The target is a PqqD family protein from Staphylococcus: MTLKKNLFVKYRTLNESGFLIKNNQAYQIDEVGILIWENIDGINNEEDIINIVSAKFNKEKKDIESDVKEFIKELYKNKLIE

The starting binder is an antibody Fv: VH: QVQLVQSGAEVKKPGSSVKVSCKASGGTLRTSIISWVRQAPGQGLEWMGWILPILDLRNYAQKFQGRVIITADESSNTAYMELNSLKSEDTAVYYCAKVYFGNPGDDEGHNGNYFDIWGQGTMVTVSS VL: DIVLTQTPLSLPVSLGDQASISCRSSQSLLGSSGNTNLHWYLQKPGQSPKLLIYKVSNRYSGVPDRFSGSGSGTDFTLKISRVEAEDLGVYFCSQYRYAYPYTFGAGTKLELK

Computed backbone of the complex, before any changes:
Amino acid sequence: MTLKKNLFVKYRTLNESGFLIKNNQAYQIDEVGILIWENIDGINNEEDIINIVSAKFNKEKKDIESDVKEFIKELYKNKLIE
Amino acid sequence: QVQLVQSGAEVKKPGSSVKVSCKASGGTLRTSIISWVRQAPGQGLEWMGWILPILDLRNYAQKFQGRVIITADESSNTAYMELNSLKSEDTAVYYCAKVYFGNPGDDEGHNGNYFDIWGQGTMVTVSS
Amino acid sequence: DIVLTQTPLSLPVSLGDQASISCRSSQSLLGSSGNTNLHWYLQKPGQSPKLLIYKVSNRYSGVPDRFSGSGSGTDFTLKISRVEAEDLGVYFCSQYRYAYPYTFGAGTKLELK
């Protein structure tokens, strides 16, 4: 299943933090969260995102897989992705 | 050396509102995340929400959504927390705290979101 | 929300004892960048909480080296190698995993026997 951003989420950055804004609530994300967000494009699925994070930060998939999955799950929970 | 000084203790009736101030000195609130945390007598700490004044961004804990309003006045270097529709279970000490919000390129993981500076606390007592 | 469970809730000690406080999270706190935003605070009687340890094991400025933090994933520990009178009070762990609300453990009261 491909991942798609919620169209009404705004995105701002400051001091290497990202902020996803929906309904006047702001959610802070770090540099890995920024990479994940930027690669949620309606084309990539969860496994594609895991591979991108693994390659960018030179980490084995087993070491980051569960964290990436939980982050994506939290994005769904807060309705930041569809 | 940032210091946070809060307004004085308040006694309120159920159904009323309280607005607690948090004035910074020795540094600016503008570029920091300011968080509000409360502690009921004999209890632990409960996070209420935060504000980042420079971007006019905020987040409220779901428990307080609709009852809490967090604002900042950059010209007076003061943050505010207003809690409406007070109940007896809102009796607590209310703290403001500065969240460490580091500089770009800082290697120390400073966007770790720890509370490095705390105000002295404001006791709010809600009783009939 | 991420729940932090501290044990014990009360820890009676004699001065000079070693003390150990556990904080267990309901979810992994390993952050998206490999950082773990698990912090420890001490609240002395009548005072605001004060930061002791940030990001698992880093002592905040002015914190004595008898305090140490360790752990990963879901299990974290604060140790005091030799308890002194000024160490008495309530210890809280806290977490922030990005996009989650801030949460605190219930506290561990370090007190004299």

Numbering is sequential along each chain. Binder residues carry HC (heavy chain) or LC (light chain), and unprefixed residues belong to the target. The HC mainly faces strands bearing L14, F19, I21 and A26, while the LC reaches from Q28 to helices bearing V32, D67 and E74. All structures and outcomes are computed predictions, untested by experiment. Each round edits the parent, the best design so far.

HC L55 lies against L14 and F19, its backbone hydrogen-bonded to R12. What does HC L55->D do?

Predicted affinity falls sharply, and the starting design remains the parent. No reliable binding mode emerges, plausibly because a carboxylate is costly to bury beside hydrophobic side chains.

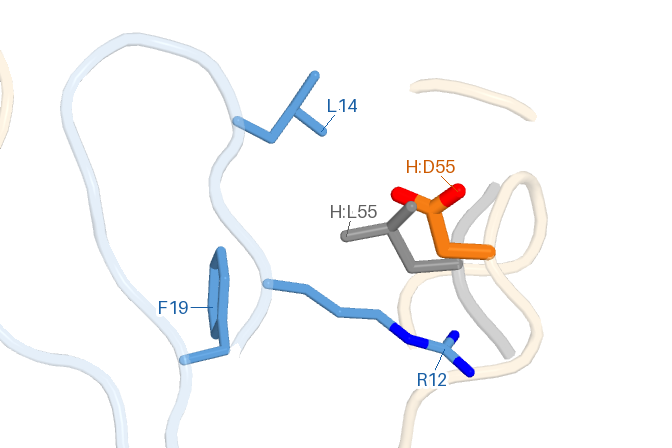
HC L55->D laid onto the parent's pose near R12, L14 and F19, with the old side chain gray, the new one orange and target residues blue. These views use one predicted model apiece and draw its polar contacts as dashes; the text goes by what most predictions agree on, which may be fewer bonds.

LC L30 rests against D67. How does LC L30->E fare?

Predicted affinity rises, making this the parent. The glutamate only grazes D67, but LC S32 gains hydrogen bonding to D67 and packing on I64, while HC L55 loses its bond to R12. An acid is an unlikely partner for D67, so the benefit may come indirectly, through a resettled loop.

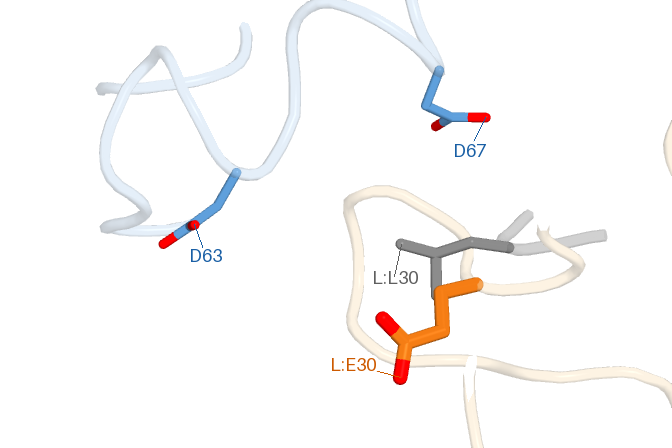
LC L30->E beside D63 and D67.

HC R58 pairs backbone to backbone with A26. What follows from HC R58->Q?

Predicted affinity holds steady, and the parent stays. The pairing survives, as suits a bond that uses no side chain, although HC Q65 loses a hydrogen bond to Q25.

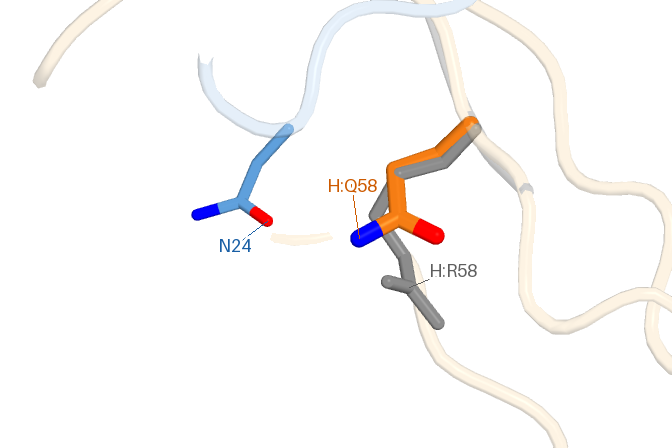
HC R58->Q near N24.

HC L57 covers F19, I21 and A26, HC R58 pairs with A26, and HC N111 hydrogen-bonds to S17. What about HC L57->Y + HC R58->L + HC N111->K?

The set is dropped because predicted affinity falls. In an altered pose, the tyrosine keeps I21 but leaves F19 and A26 for N24, the backbone pairing disappears, and the lysine approaches the similarly charged K77. Any of these could contribute.

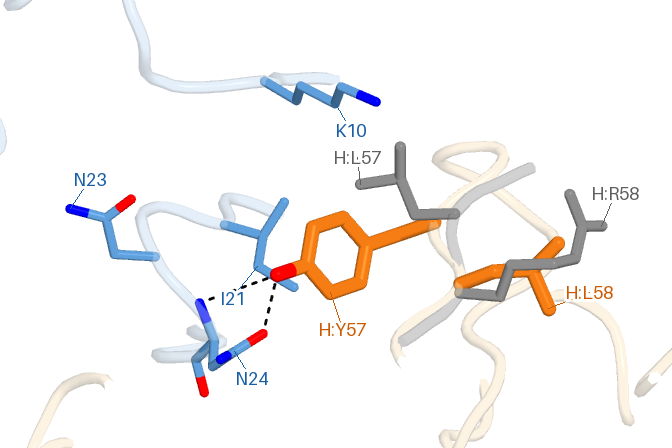
HC L57->Y + HC R58->L near I21, N23 and N24, with the parent laid onto the new pose.

HC W50 contacts F19 and A26, HC N59 bonds to the A26 backbone, and the HC G102 backbone bonds to N15. What comes of HC W50->M + HC N59->Q + HC G102->H?

Predicted affinity falls steeply, so the parent stands. The variant cannot be placed with confidence. Losing the broad tryptophan ring or crowding the glycine's position could be responsible, but the round does not separate the replacements.

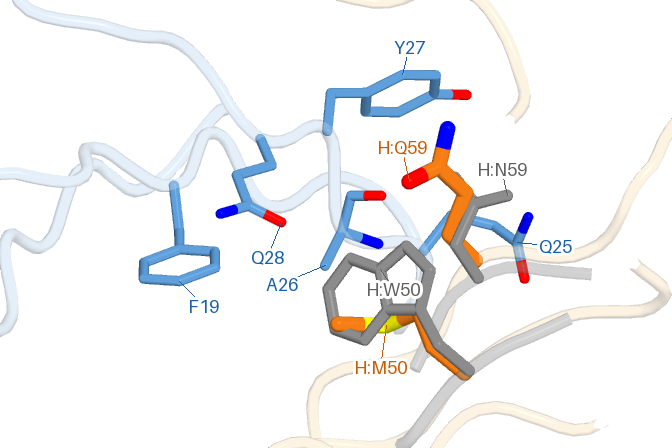
HC W50->M + HC N59->Q with F19, Q25 and A26.

HC L57 touches F19, I21 and A26. LC S32 meets V32 and I64, LC Y98 meets I29, D30 and F71, and both hydrogen-bond to D67. How does HC L57->I + LC S32->I + LC Y98->F compare?

All three carry forward, as predicted affinity rises. HC I57 keeps the same partners, LC I32 nestles among V32, V53, I64 and D67, and LC F98 contacts I29, F71, E74 and L75. Fuller hydrophobic packing on the helices probably outweighs the lost hydrogen bonds, including that between LC A99 and Q28, though no single replacement can be credited.

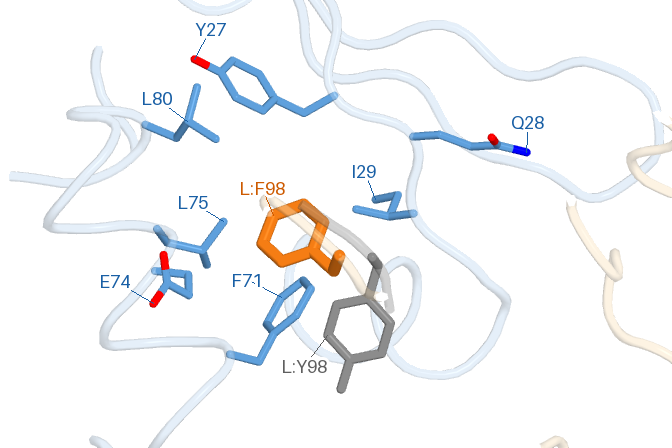
LC Y98->F among I29, F71, E74 and L75.

With LC I32 against V32, V53, I64 and D67, what does LC I32->V change?

Predicted affinity is about the same, and isoleucine stays. Valine no longer reaches V53 but keeps the other partners, suggesting that this contact is dispensable.

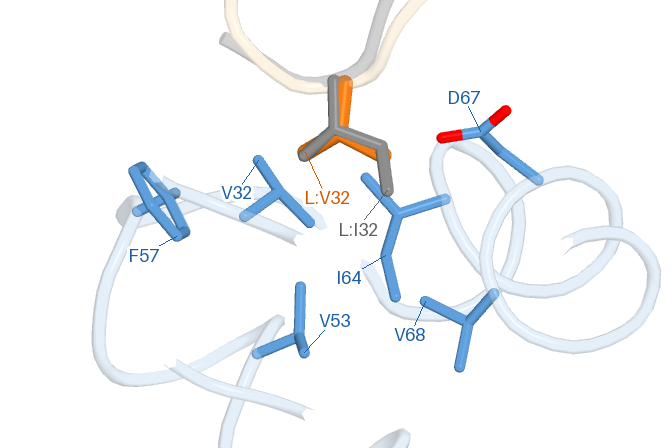
LC I32->V with the target's V32, V53, I64 and D67.

HC G109 just brushes E16 and E31. What is the effect of HC G109->N?

There is no appreciable shift in predicted affinity, and the parent is kept. The asparagine finds no lasting partner, so it probably sits outside the working interface.

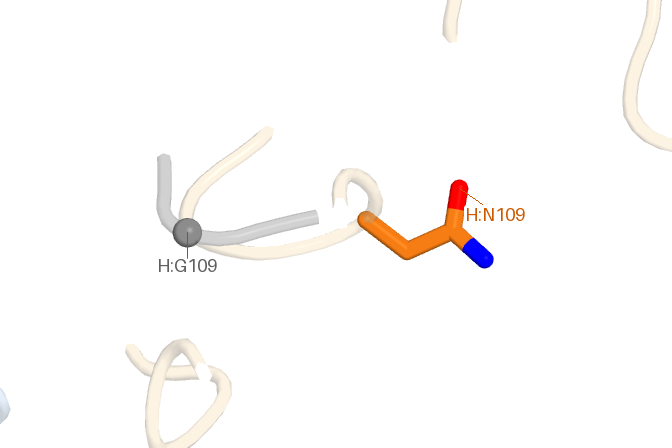
HC G109->N, with the parent laid onto the new pose and no target residue close enough to draw.

LC Y100 hydrogen-bonds to E70 and leans on E74. Where does LC Y100->H lead?

It leads to a new parent, for predicted affinity rises. Histidine makes only glancing contact with either glutamate, so the contacts do not explain the gain.

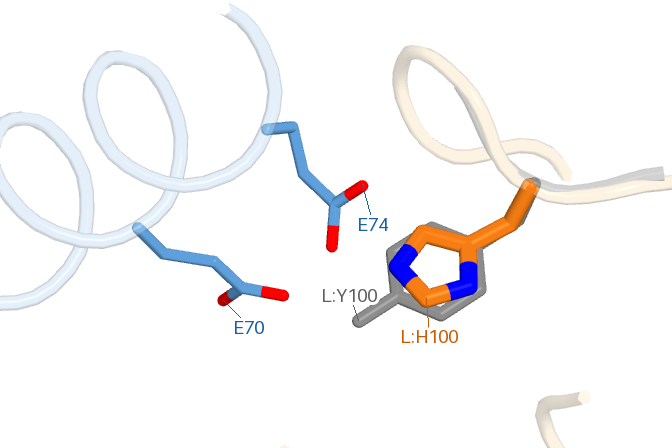
LC Y100->H beside E70 and E74.

HC T31 grazes L14, HC R58 pairs with A26, and HC F101 covers L14, N15, S17 and F19, its backbone bonded to S17. What happens with HC T31->V + HC R58->Q + HC F101->L?

Predicted affinity falls, and the set is discarded. The valine and glutamine preserve the old contacts, but the leucine merely skims N15, S17 and Q28. HC P104 also loses N15 and HC N113 loses Q28, so a loosened CDR-H3 loop may be the cause.

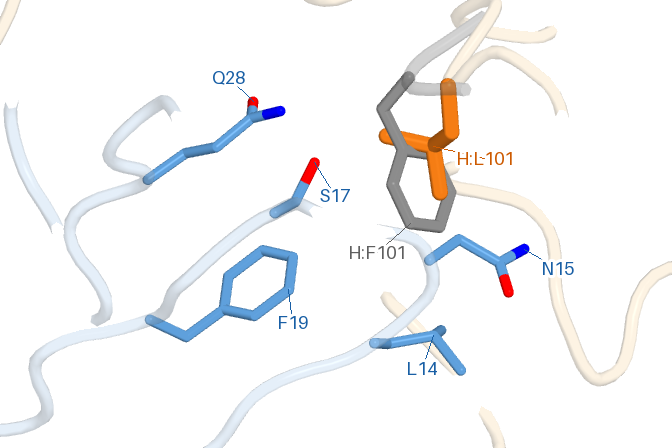
HC F101->L with L14, N15, S17, F19 and Q28.

HC L52 sits on L14 and F19, the HC G102 backbone bonds to N15, and HC N103 scarcely reaches E16. How does HC L52->I + HC G102->P + HC N103->E turn out?

The parent survives, as predicted affinity falls. Isoleucine loses L14, proline loses the N15 bond, and glutamate has no stable contact. Earlier side-chain branching, a constrained backbone without an amide hydrogen, or an acid near E16 could each hurt.

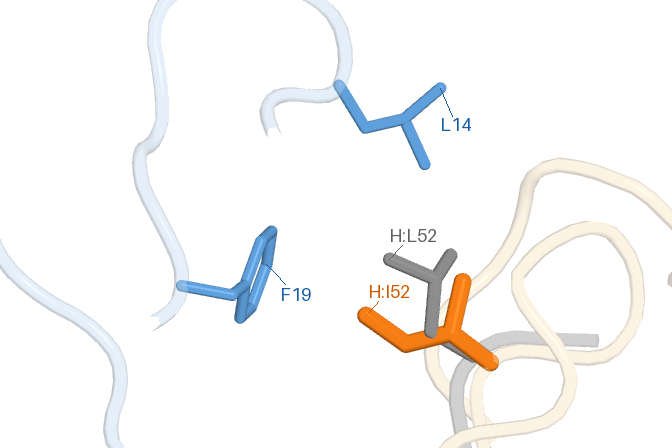
HC L52->I beside L14 and F19.

HC N113 hydrogen-bonds to Q28, LC R97 forms a salt bridge with D67, and LC A99 touches E74. What results from HC N113->D + LC R97->K + LC A99->L?

Predicted affinity stays level, and nothing carries forward. The leucine spreads over Y27, F71, E74 and L75, and the lysine bridges to E70 instead. However, the aspartate and LC Y96 give up their bonds to Q28, so gains and losses may cancel.

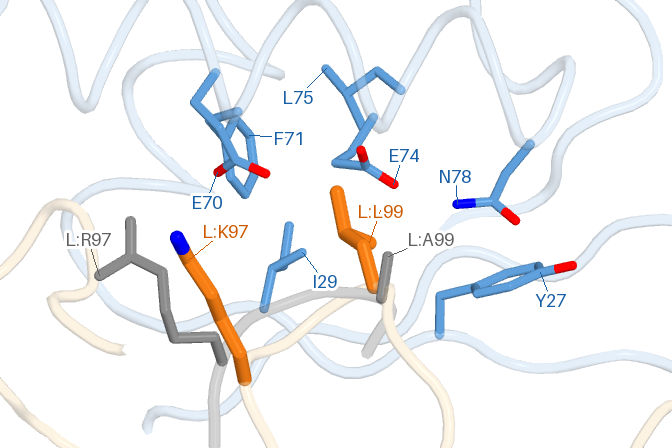
LC R97->K + LC A99->L near Y27, E70, F71, E74 and L75.

HC F101 still lies across L14, N15, S17 and F19. What does HC F101->L do alone?

It leaves predicted affinity essentially unchanged, and phenylalanine stays. Leucine touches L14, S17 and Q28 only lightly, so the ring seems less important than its contacts suggest. The earlier fall involving this replacement probably depends on its companions or their combination.

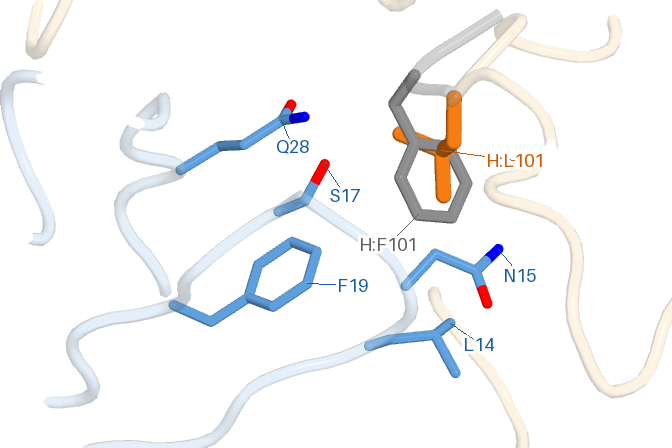
HC F101->L near L14, S17, F19 and Q28.

HC I57 fits against F19, I21 and A26. What about HC I57->W?

Predicted affinity falls a long way, and isoleucine is retained. Tryptophan keeps those partners and adds R12, and nearby backbone bonds form to N24. Yet HC W50 and HC L52 both lose F19, and HC Y60 loses Q25. The bulky ring apparently disrupts its neighbours' packing.

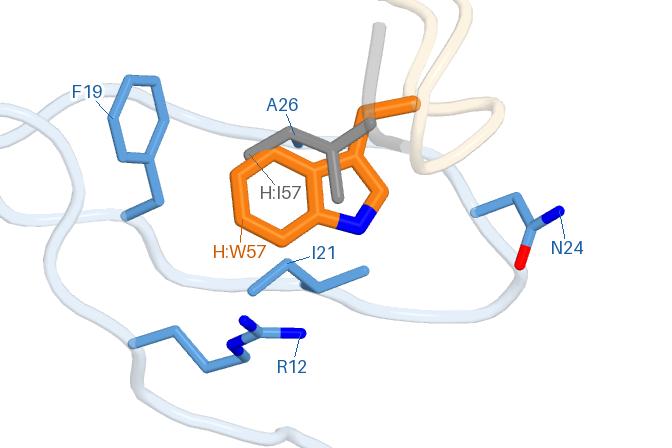
HC I57->W among R12, F19, I21, N24 and A26.

HC R58 and HC N59 both bond to the A26 backbone, while LC E30 grazes D67. How does HC R58->Q + HC N59->S + LC E30->N fare?

Predicted affinity rises, and this becomes the parent. The A26 bonds persist, HC S59 adds a hydrogen bond to Q25, and LC N30 still skims D67, although HC G102 loses its N15 bond and LC S33 leaves F57. Since HC R58->Q alone is neutral on an earlier parent, the new bond or the removal of charge near D67 seems likelier to help, but neither is isolated.

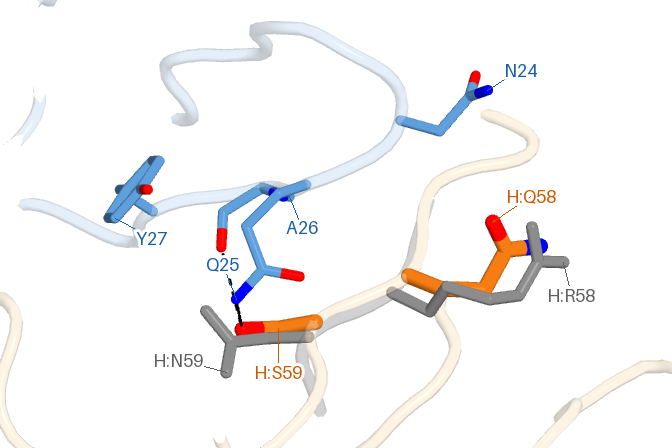
HC R58->Q + HC N59->S along N24, Q25, A26 and Y27.

In this parent, HC F101 contacts L14, N15, S17 and F19. What does HC F101->L bring here?

Predicted affinity hardly moves, and the parent stands. Leucine only brushes L14, N15, S17 and Q28, again suggesting that a smaller hydrophobic residue is tolerated.

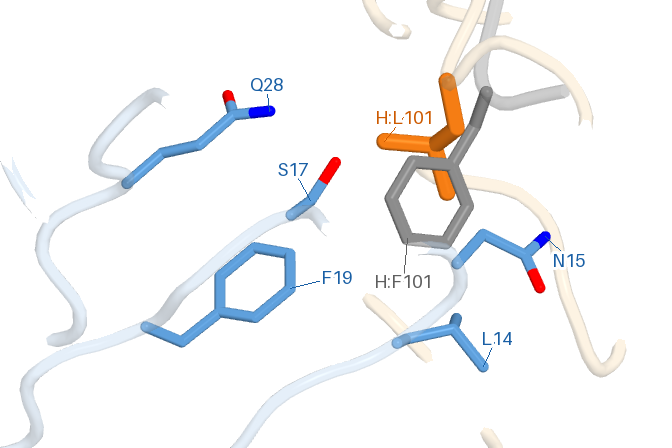
HC F101->L beside L14, N15, S17, F19 and Q28.

The best design carries HC L57->I + HC R58->Q + HC N59->S + LC L30->N + LC S32->I + LC Y98->F + LC Y100->H. Its interface is modelled with confidence, and its predicted affinity is far above that of the start.

Its sequence is: VH: QVQLVQSGAEVKKPGSSVKVSCKASGGTLRTSIISWVRQAPGQGLEWMGWILPILDIQSYAQKFQGRVIITADESSNTAYMELNSLKSEDTAVYYCAKVYFGNPGDDEGHNGNYFDIWGQGTMVTVSS VL: DIVLTQTPLSLPVSLGDQASISCRSSQSLNGISGNTNLHWYLQKPGQSPKLLIYKVSNRYSGVPDRFSGSGSGTDFTLKISRVEAEDLGVYFCSQYRFAHPYTFGAGTKLELK

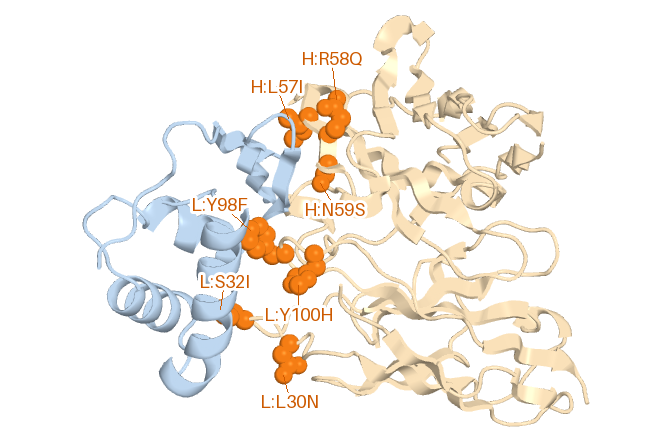
The final complex, with the target pale blue, the binder pale orange and side chains that differ from the start as orange spheres.

The predictions favor a binder that covers two hydrophobic patches. On the strands around F19, they favor HC W50, HC L52 and HC L55, with leucine or isoleucine at HC 57. On the helices, they favor isoleucine or valine at LC 32 and phenylalanine at LC 98.

Around these patches, they favor backbone pairing from HC 58 to A26, a small hydrogen-bonding residue at HC 59, a positive residue at LC 97 facing D67 or E70, a polar residue at LC 30 and histidine at LC 100. Several of these preferences rest on grouped replacements. HC 101 tolerates leucine, and HC 109 tolerates asparagine. The clearest things to avoid are an acid at HC 55 and a bulky aromatic at HC 57, even one that adds contacts of its own.